User: The surface this nanobody is meant to cover, on a bacterial GIY-YIG nuclease family protein, combines a helix, loops and short stretches of strand.

Target sequence: MGTFHSDKGPLHGITVVVRTNTNAVYIGRCDTQTPTGIFLNDADKHAEGQDGKSNEDYIKTAAQWGHWPRIPQVVVPAEEITEVVRLAEIRKS

Starting nanobody: QVQLVESGGGLVQPGGSLRLSCAASGFSFSSYSTLMLGWFRQAPGQGLEAVAAIRMKGGKTYYADSVKGRFTISRDNSKNTLYLQMNSLRAEDTAVYYCAARVTPRGNKTRVIAYWGQGTLVTVSS

This is the structural model for those sequences.
């Protein structure tokens, strides 16, 4: 077995924001990132305008307060992903 | 095991008030500096909306714009209970209300665990 679990990538265990080419964004703890997509645990999905908030306002709130993990697991297909950033980097102060 | 149990829902006329309670067991509000408690609601045929939240350390609160000024979140650590005071109720407040607790385990600030209650129905109708 060795240390091959490190092949899950540098984002393993890190809460990330996944921006997409759809109307939605995701926030969740990255398990693995592969050529086919990113697997997120303890995730949340927000669509533009949902609950009266833009996706950017949703992300800012989550950076300050943390997200609320409403989706235990989700895979975001690689073809939808436009950007993956660490949630902590959005709120460097 | 962690358990959250909501109570206090019911039928109320527009303009009325209700107080929801959420009794927590299996953990203590006082044990976590990273604990956040919140209320969410789901109206028939709608998604889950965040209503209010309170950060246990410091007591900072958040409210959805739709309820700001009408709803007040609070807690009583000695009773391990979260509250939502709902005033000036409107028909659009009709929903199942869920209590939630969010914990970031010690030493892993990027890991988030959430616990959810079973919900309590609030109906605002004439």
């Amino acid at each position: 077995m060795g240390t091959f679990h490190s092949d899950k990538g540098p984002l393993h265990g890190i809460t990330v924001v996944v921006r997409t080419n759809t109307n939605a964004v995701y926030i969740g703890r990255c398990d693995t990132q592969t050529p086919t997509g990113i697997f997120l645990n303890d995730a949340d999905k927000h669509a533009e305008g949902q609950d009266g908030k833009s996706n950017e306002d949703y992300i800012k709130t989550a950076a300050q307060w943390g997200h609320w993990p409403r989706i235990p697991q989700v895979v975001v297909p690689a073809e939808e992903i436009t950007e993956v950033v660490r949630l902590a980097e959005i709120r460097k102060s | 095991q962690v358990q959250l149990v909501e109570s206090g829902g019911g039928l109320v006329q527009p303009g009325g008030s209700l107080r929801l309670s959420c009794a927590a067991s299996g953990f203590s509000f006082s044990s976590y500096s990273t604990l956040m408690l919140g209320w969410f609601r789901q109206a028939p045929g709608q998604g889950l909306e965040a209503v209010a939240a309170i950060r246990m350390k410091g007591g900072k609160t958040y409210y959805a714009d739709s309820v700001k000024g009408r709803f007040t979140i609070s807690r009583d650590n000695s009773k391990n209970t979260l509250y939502l005071q709902m005033n000036s109720l409107r028909a659009e407040d009709t929903a199942v209300y869920y209590c939630a607790a969010r914990v970031t385990p010690r030493g892993n600030k990027t890991r988030v665990i959430a616990y959810w209650g079973q919900g309590t129905l609030v109906t605002v109708s004439s």

How should I read the comparisons?

Advisor: Every structure and binding effect here is a prediction, and nothing is measured. Each design mutates the best binder so far, called the reference, and is compared with it. Numbering runs sequentially along each chain, without an antibody scheme.

User: The start has no reliable pose, so its contacts are unknown. Would you expect lysine 60 to valine in CDR2, with alanine 100 to leucine and threonine 110 to serine in CDR3, to destabilise the complex?

Advisor: Yes, the complex is predicted to be destabilised. This design cannot be placed reliably either, so contacts offer no explanation. The start remains the reference.

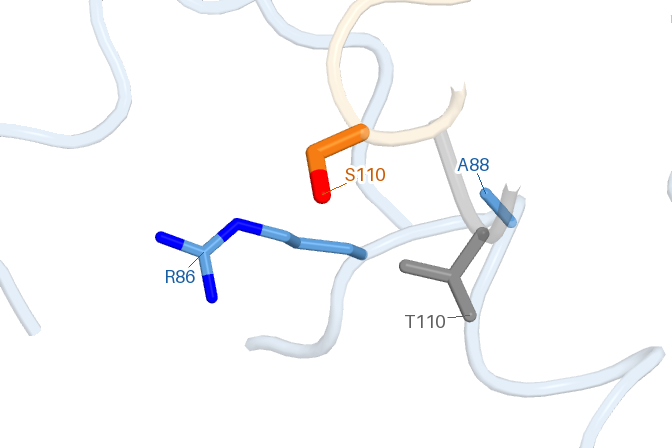
Threonine 110 to serine near target Arg86 and Ala88, with the old binder overlaid on the new pose, the old side chain gray, the new orange and target residues blue. Only one of the repeated predictions is pictured each time, with dashes for its possible hydrogen bonds; the text goes by what most predictions agree on, which may be fewer bonds.

User: Again without known contacts, tell me what methionine 36 to isoleucine in CDR1, arginine 55 to asparagine in CDR2 and threonine 110 to histidine do to affinity.

Advisor: They raise predicted affinity, and this becomes the reference. Ile36 rests against target Trp65 and Trp68, and Asn55 against Trp65. His110 lies on target strand residues Gly13, Ile14, Thr15 and Arg29. It hydrogen-bonds to Thr15's backbone and side chain, while its own backbone bonds to Arg29. Hydrophobic packing and polar anchoring plausibly both help, but no single mutation can take the credit.

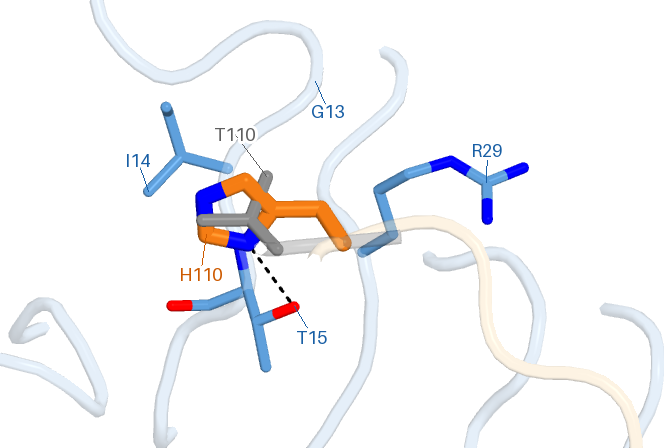
Threonine 110 to histidine, with target Gly13, Ile14, Thr15 and Arg29.

User: Next come serine 28 to threonine, isoleucine 36 to arginine and histidine 110 to aspartate. Ser28 in CDR1 has no lasting contact, Ile36 meets both target tryptophans, and His110 holds the strands. Is this a stronger binder than the reference, or a weaker one?

Advisor: A much weaker one in the prediction, with no dependable pose. Placing charges at both contact patches may disrupt them, though the effects cannot be separated here.

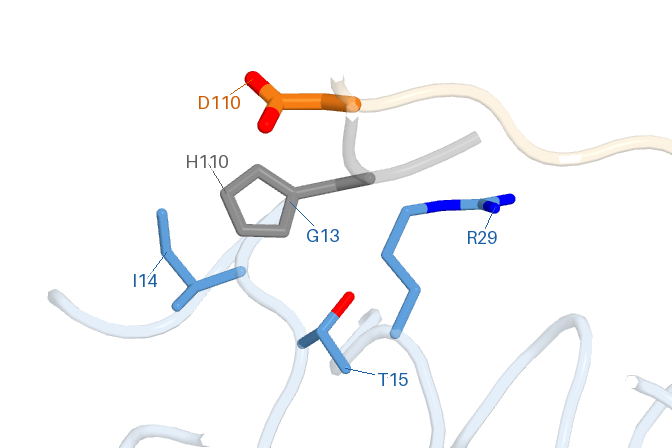
Histidine 110 to aspartate, overlaid on the earlier pose, with target Gly13, Ile14, Thr15 and Arg29.

User: Binder Lys60 lies against target Trp65. Gain, loss or no change from lysine 60 to histidine?

Advisor: A predicted gain, and the mutation is carried forward. His60 only grazes Trp65, so added packing does not explain it. Shedding a positive charge might help, but the contacts do not establish that.

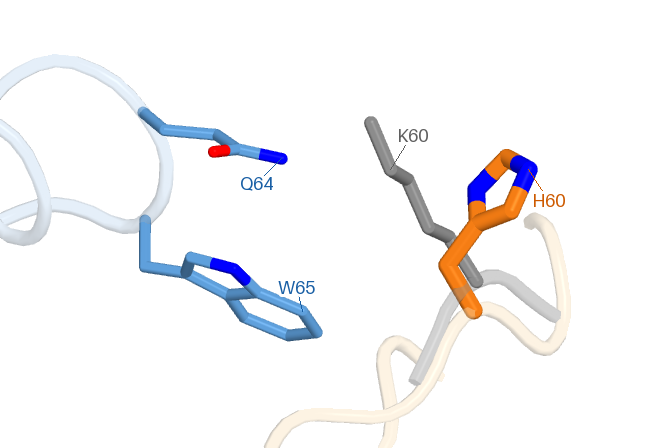
Lysine 60 to histidine, with target Gln64 and Trp65.

User: Binder Asn55 touches target Trp65, and His110 bonds to target Thr15 and Arg29. Should I expect asparagine 55 to serine plus histidine 110 to aspartate to boost binding?

Advisor: No, expect a decline. Ser55 hardly reaches Trp65. Asp110 keeps contact with target Ile14 and the backbone bond to Arg29, but loses the bonds to Thr15. Both shorter side chains appear to cover less of the target.

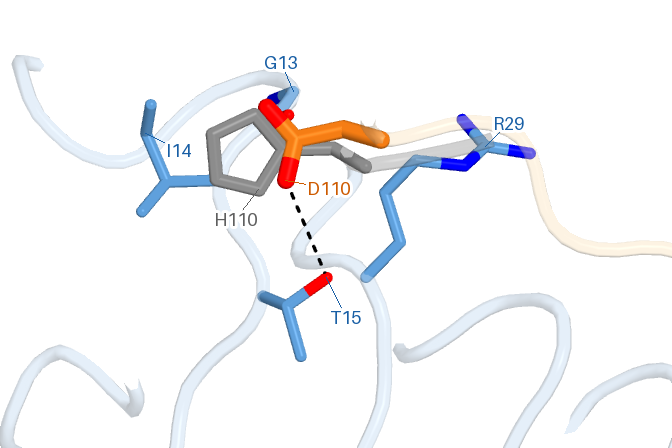
Histidine 110 to aspartate, with target Gly13, Ile14, Thr15 and Arg29.

User: Thr61 in CDR2 just brushes target Trp65. How is the thermodynamic favourability of binding affected by threonine 61 to leucine?

Advisor: It is computed to go down sharply, and no reliable pose remains. Such a light contact hardly explains this. Threonine's branched shape suits extended backbone, so it may support the binder's local structure.

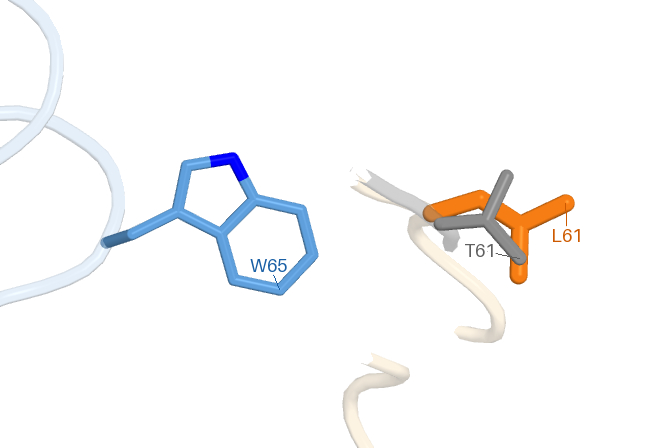
Threonine 61 to leucine, with target Trp65.

User: The reference still has His110 against the target strands, bonded to Thr15. Would you expect histidine 110 to aspartate alone to destabilise the complex?

Advisor: Yes, it is predicted to be greatly destabilised, with no trustworthy pose. Aspartate lacks the ring and cannot donate a side-chain hydrogen bond, which probably outweighs any attraction to target Arg29. Why the loss is milder alongside binder Ser55 is unclear.

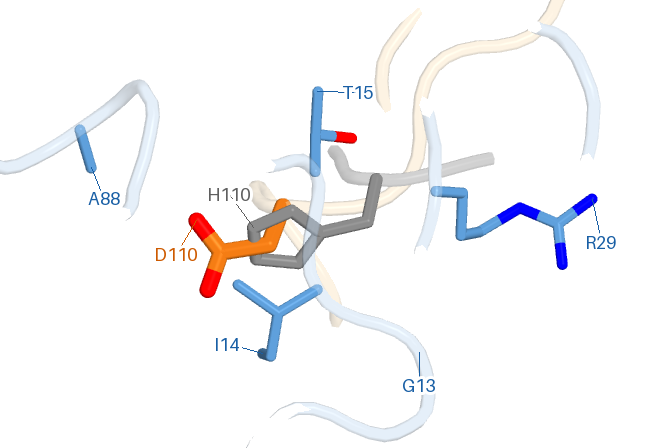
Histidine 110 to aspartate, with target Gly13, Ile14, Thr15, Arg29 and Ala88.

User: In CDR3, Ala100 sits against target Trp68 and Ala101 skims it. Arg102 contacts target Gly66 and Trp68 and bonds to the backbone of target His67. Tell me what alanine 100 to valine, alanine 101 to tyrosine and arginine 102 to phenylalanine do to affinity.

Advisor: They lower predicted affinity greatly, leaving the pose uncertain. The added bulk may crowd Trp68, and phenylalanine cannot supply arginine's hydrogen bond. Any of the three could be responsible.

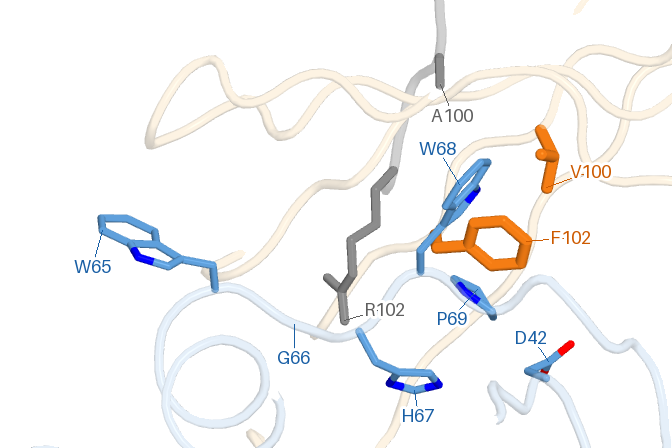
Arginine 102 to phenylalanine and alanine 100 to valine, with target Asp42 and Trp65 through Pro69.

User: Binder Asn55 leans on target Trp65, while Arg111 in CDR3 grazes target Arg29. With asparagine 55 to isoleucine and arginine 111 to lysine, is the binder stronger or weaker than the reference?

Advisor: Far weaker, as modelled, and without a settled pose. Isoleucine branches near the backbone and may fit poorly beside Trp65, but the seemingly conservative lysine could also contribute.

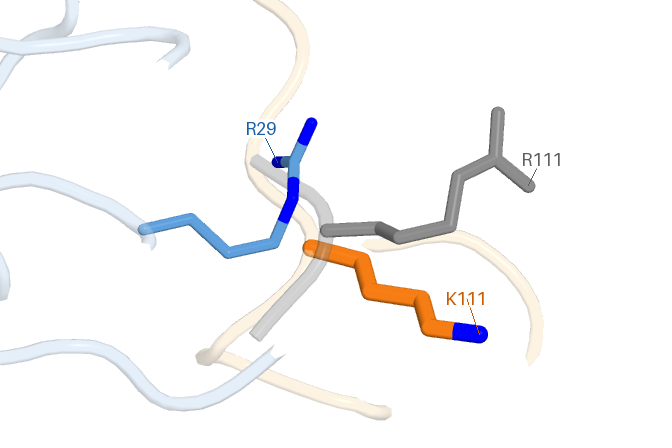
Arginine 111 to lysine, overlaid on the earlier pose, with target Arg29.

User: Binder His60 makes only glancing contact with target Trp65. Gain, loss or no change from histidine 60 to proline?

Advisor: A large predicted loss, and the binder cannot be placed with confidence. Proline restricts the backbone and removes its amide hydrogen, so a distorted CDR2 seems a likelier cause than losing that faint contact.

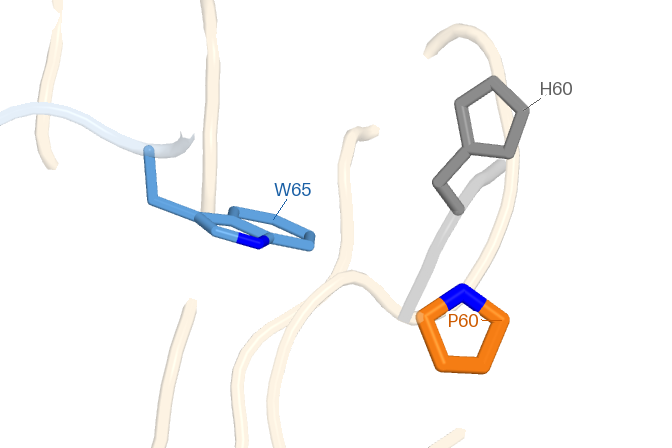
Histidine 60 to proline, overlaid on the earlier pose, with target Trp65.

User: Binder Asn55 contacts target Trp65, while Lys109 in CDR3 has no persistent partner on the target. Should I expect asparagine 55 to arginine plus lysine 109 to proline to boost binding?

Advisor: Yes, a boost is predicted, and this becomes the reference. Arg55, the starting residue, lies along Trp65 and hydrogen-bonds to the backbone of target Gln64. Pro109 makes no lasting contact, and binder His110 loses its packing against target Arg29. Arginine's reach, a stiffer CDR3 or both could account for the gain.

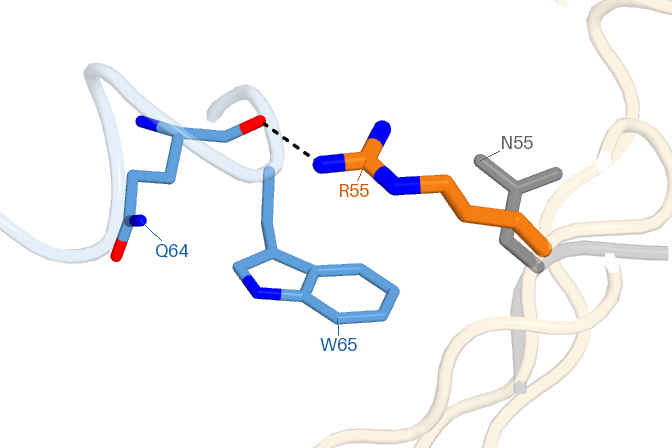
Asparagine 55 to arginine, with target Gln64 and Trp65.

User: Gly38 in CDR1 brushes target Trp68, and binder Arg102 holds the target loop from Gly66 to Trp68. How is the thermodynamic favourability of binding affected by glycine 38 to glutamate with arginine 102 to lysine?

Advisor: It goes down steeply in the prediction, and the pose changes. Glu38 lightly touches target Trp68, Pro69 and Arg70, while Lys102 leaves that loop for a salt bridge with target Asp42. The new charge pair apparently cannot make up for the original fit, which either mutation might disturb.

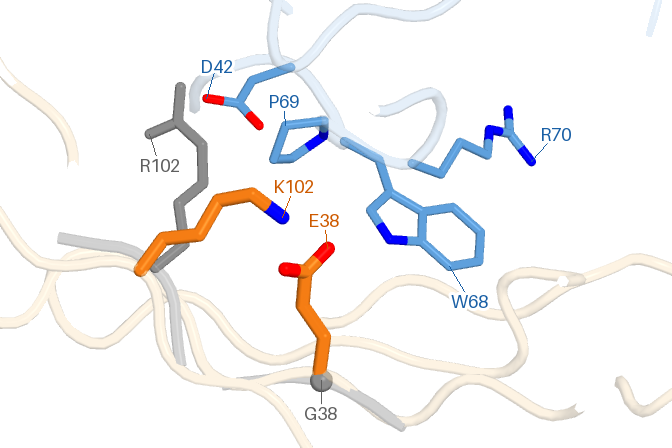
Arginine 102 to lysine and glycine 38 to glutamate, with the old binder overlaid on the new pose beside target Asp42, Trp68, Pro69 and Arg70.

User: Binder Arg55 engages target Gln64 and Trp65, and His110 engages target Gly13, Ile14 and Thr15. Would you expect arginine 55 to serine with histidine 110 to aspartate to destabilise the complex?

Advisor: Yes, severe destabilisation is expected, with no clear pose. Serine is probably too short to reach the Gln64 backbone, and Asp110 is already unfavourable on its own.

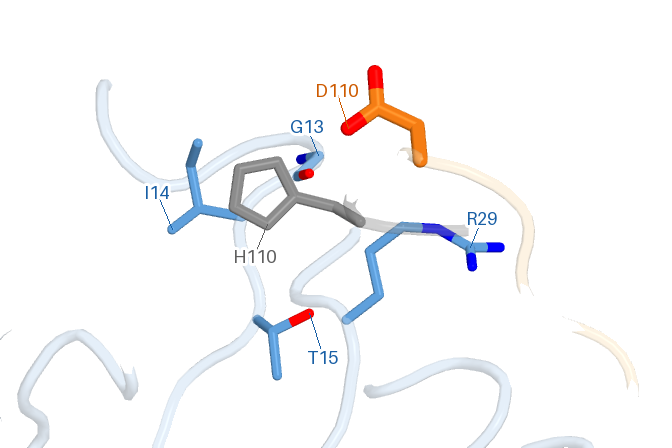
Histidine 110 to aspartate, overlaid on the earlier pose, with target Gly13, Ile14, Thr15 and Arg29.

User: Those reference contacts still stand, as does binder Ile36 against both target tryptophans. Tell me what isoleucine 36 to arginine, arginine 55 to serine and histidine 110 to aspartate do to affinity.

Advisor: They lower computed affinity greatly, and again no convincing pose emerges. Arginine may suit the hydrophobic site at 36 poorly, but the other two mutations give a large loss without it, so its own cost is unknown.

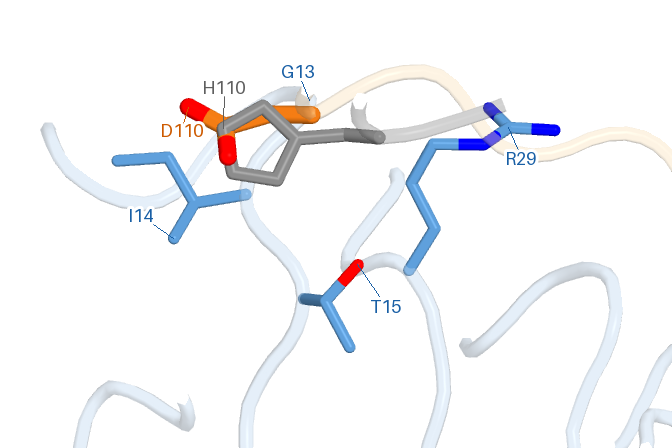
Histidine 110 to aspartate, beside target Gly13, Ile14, Thr15 and Arg29.

User: Met56 in CDR2 has no consistent contact with the target. Does methionine 56 to alanine give a stronger binder than the reference, or a weaker one?

Advisor: A stronger binder is predicted, making this the reference. Ala56 has no steady contact either, so the interface does not explain the gain. A smaller side chain might help CDR2 settle around neighbouring Arg55.

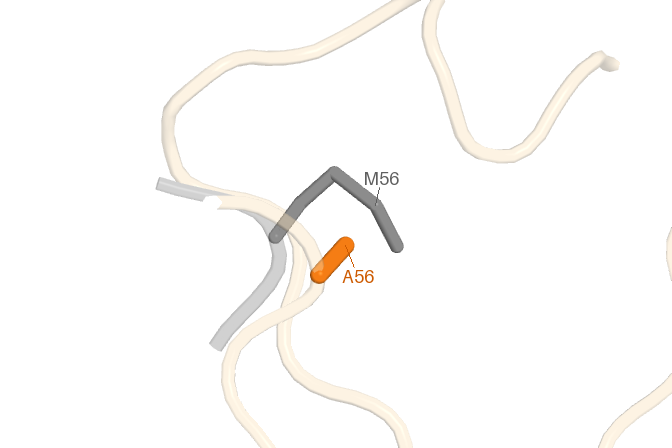
Methionine 56 to alanine, with no target residue close enough to draw.

User: Binder Ile36 meets target Trp65 and Trp68, and Ala100 also meets Trp68. Gain, loss or no change from isoleucine 36 to leucine with alanine 100 to serine?

Advisor: A large modelled loss. Leu36 still contacts both tryptophans, Ser100 touches and hydrogen-bonds to Trp68, and binder Leu48 gains packing against target Arg70. Along the target helix, however, binder Ala53 loses Trp65, Arg55 loses its bond to Gln64, and Tyr62 loses target Thr61. Small changes in shape and polarity may together ease the binder off that helix.

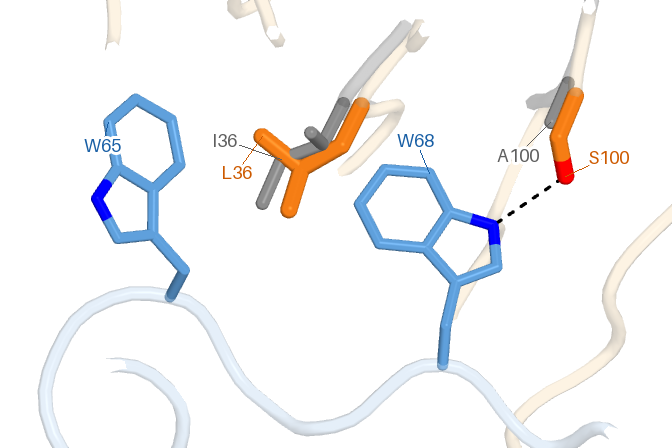
Isoleucine 36 to leucine and alanine 100 to serine, with target Trp65 and Trp68.

User: Which design ranks highest overall?

Advisor: The reference that adds Ala56. It also differs from the start by Ile36, His60, Pro109 and His110. It is predicted to bind far better than the start, with a confidently modelled interface.

Its sequence: QVQLVESGGGLVQPGGSLRLSCAASGFSFSSYSTLILGWFRQAPGQGLEAVAAIRAKGGHTYYADSVKGRFTISRDNSKNTLYLQMNSLRAEDTAVYYCAARVTPRGNPHRVIAYWGQGTLVTVSS

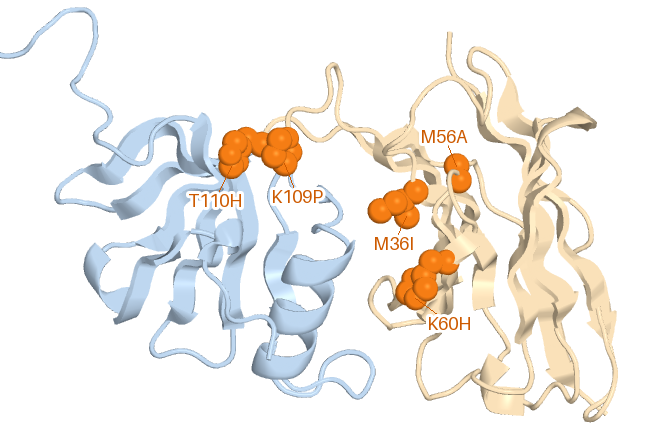
The whole final complex, with the target pale blue, the binder pale orange and side chains that differ from the start as orange spheres.

User: What does this target want from a binder?

Advisor: The predictions favour a close fit around target Trp65 and Trp68. The binder supplies branched, hydrophobic Ile36, small Ala53 and Ala100, and aromatic Phe40, Tyr62 and Trp116, while its Val112 and Ala114 cover target Pro69.

They also favour side chains that pack and hydrogen-bond at once. Binder Arg55 and Arg102 reach the target backbone at Gln64 and His67, and His110 rests on target Gly13 and Ile14 while bonding to Thr15. With little or no direct contact, binder Ala56 and His60 are preferred, and Pro109 is at least tolerated.

The clearest things to avoid in the binder are aspartate at 110, proline at 60 and leucine at 61, each unfavourable alone. Combined mutations also suggest caution with charge at 36 or 38, extra bulk at 100 and 101, replacing Arg102, and even mild substitutions beside the two target tryptophans.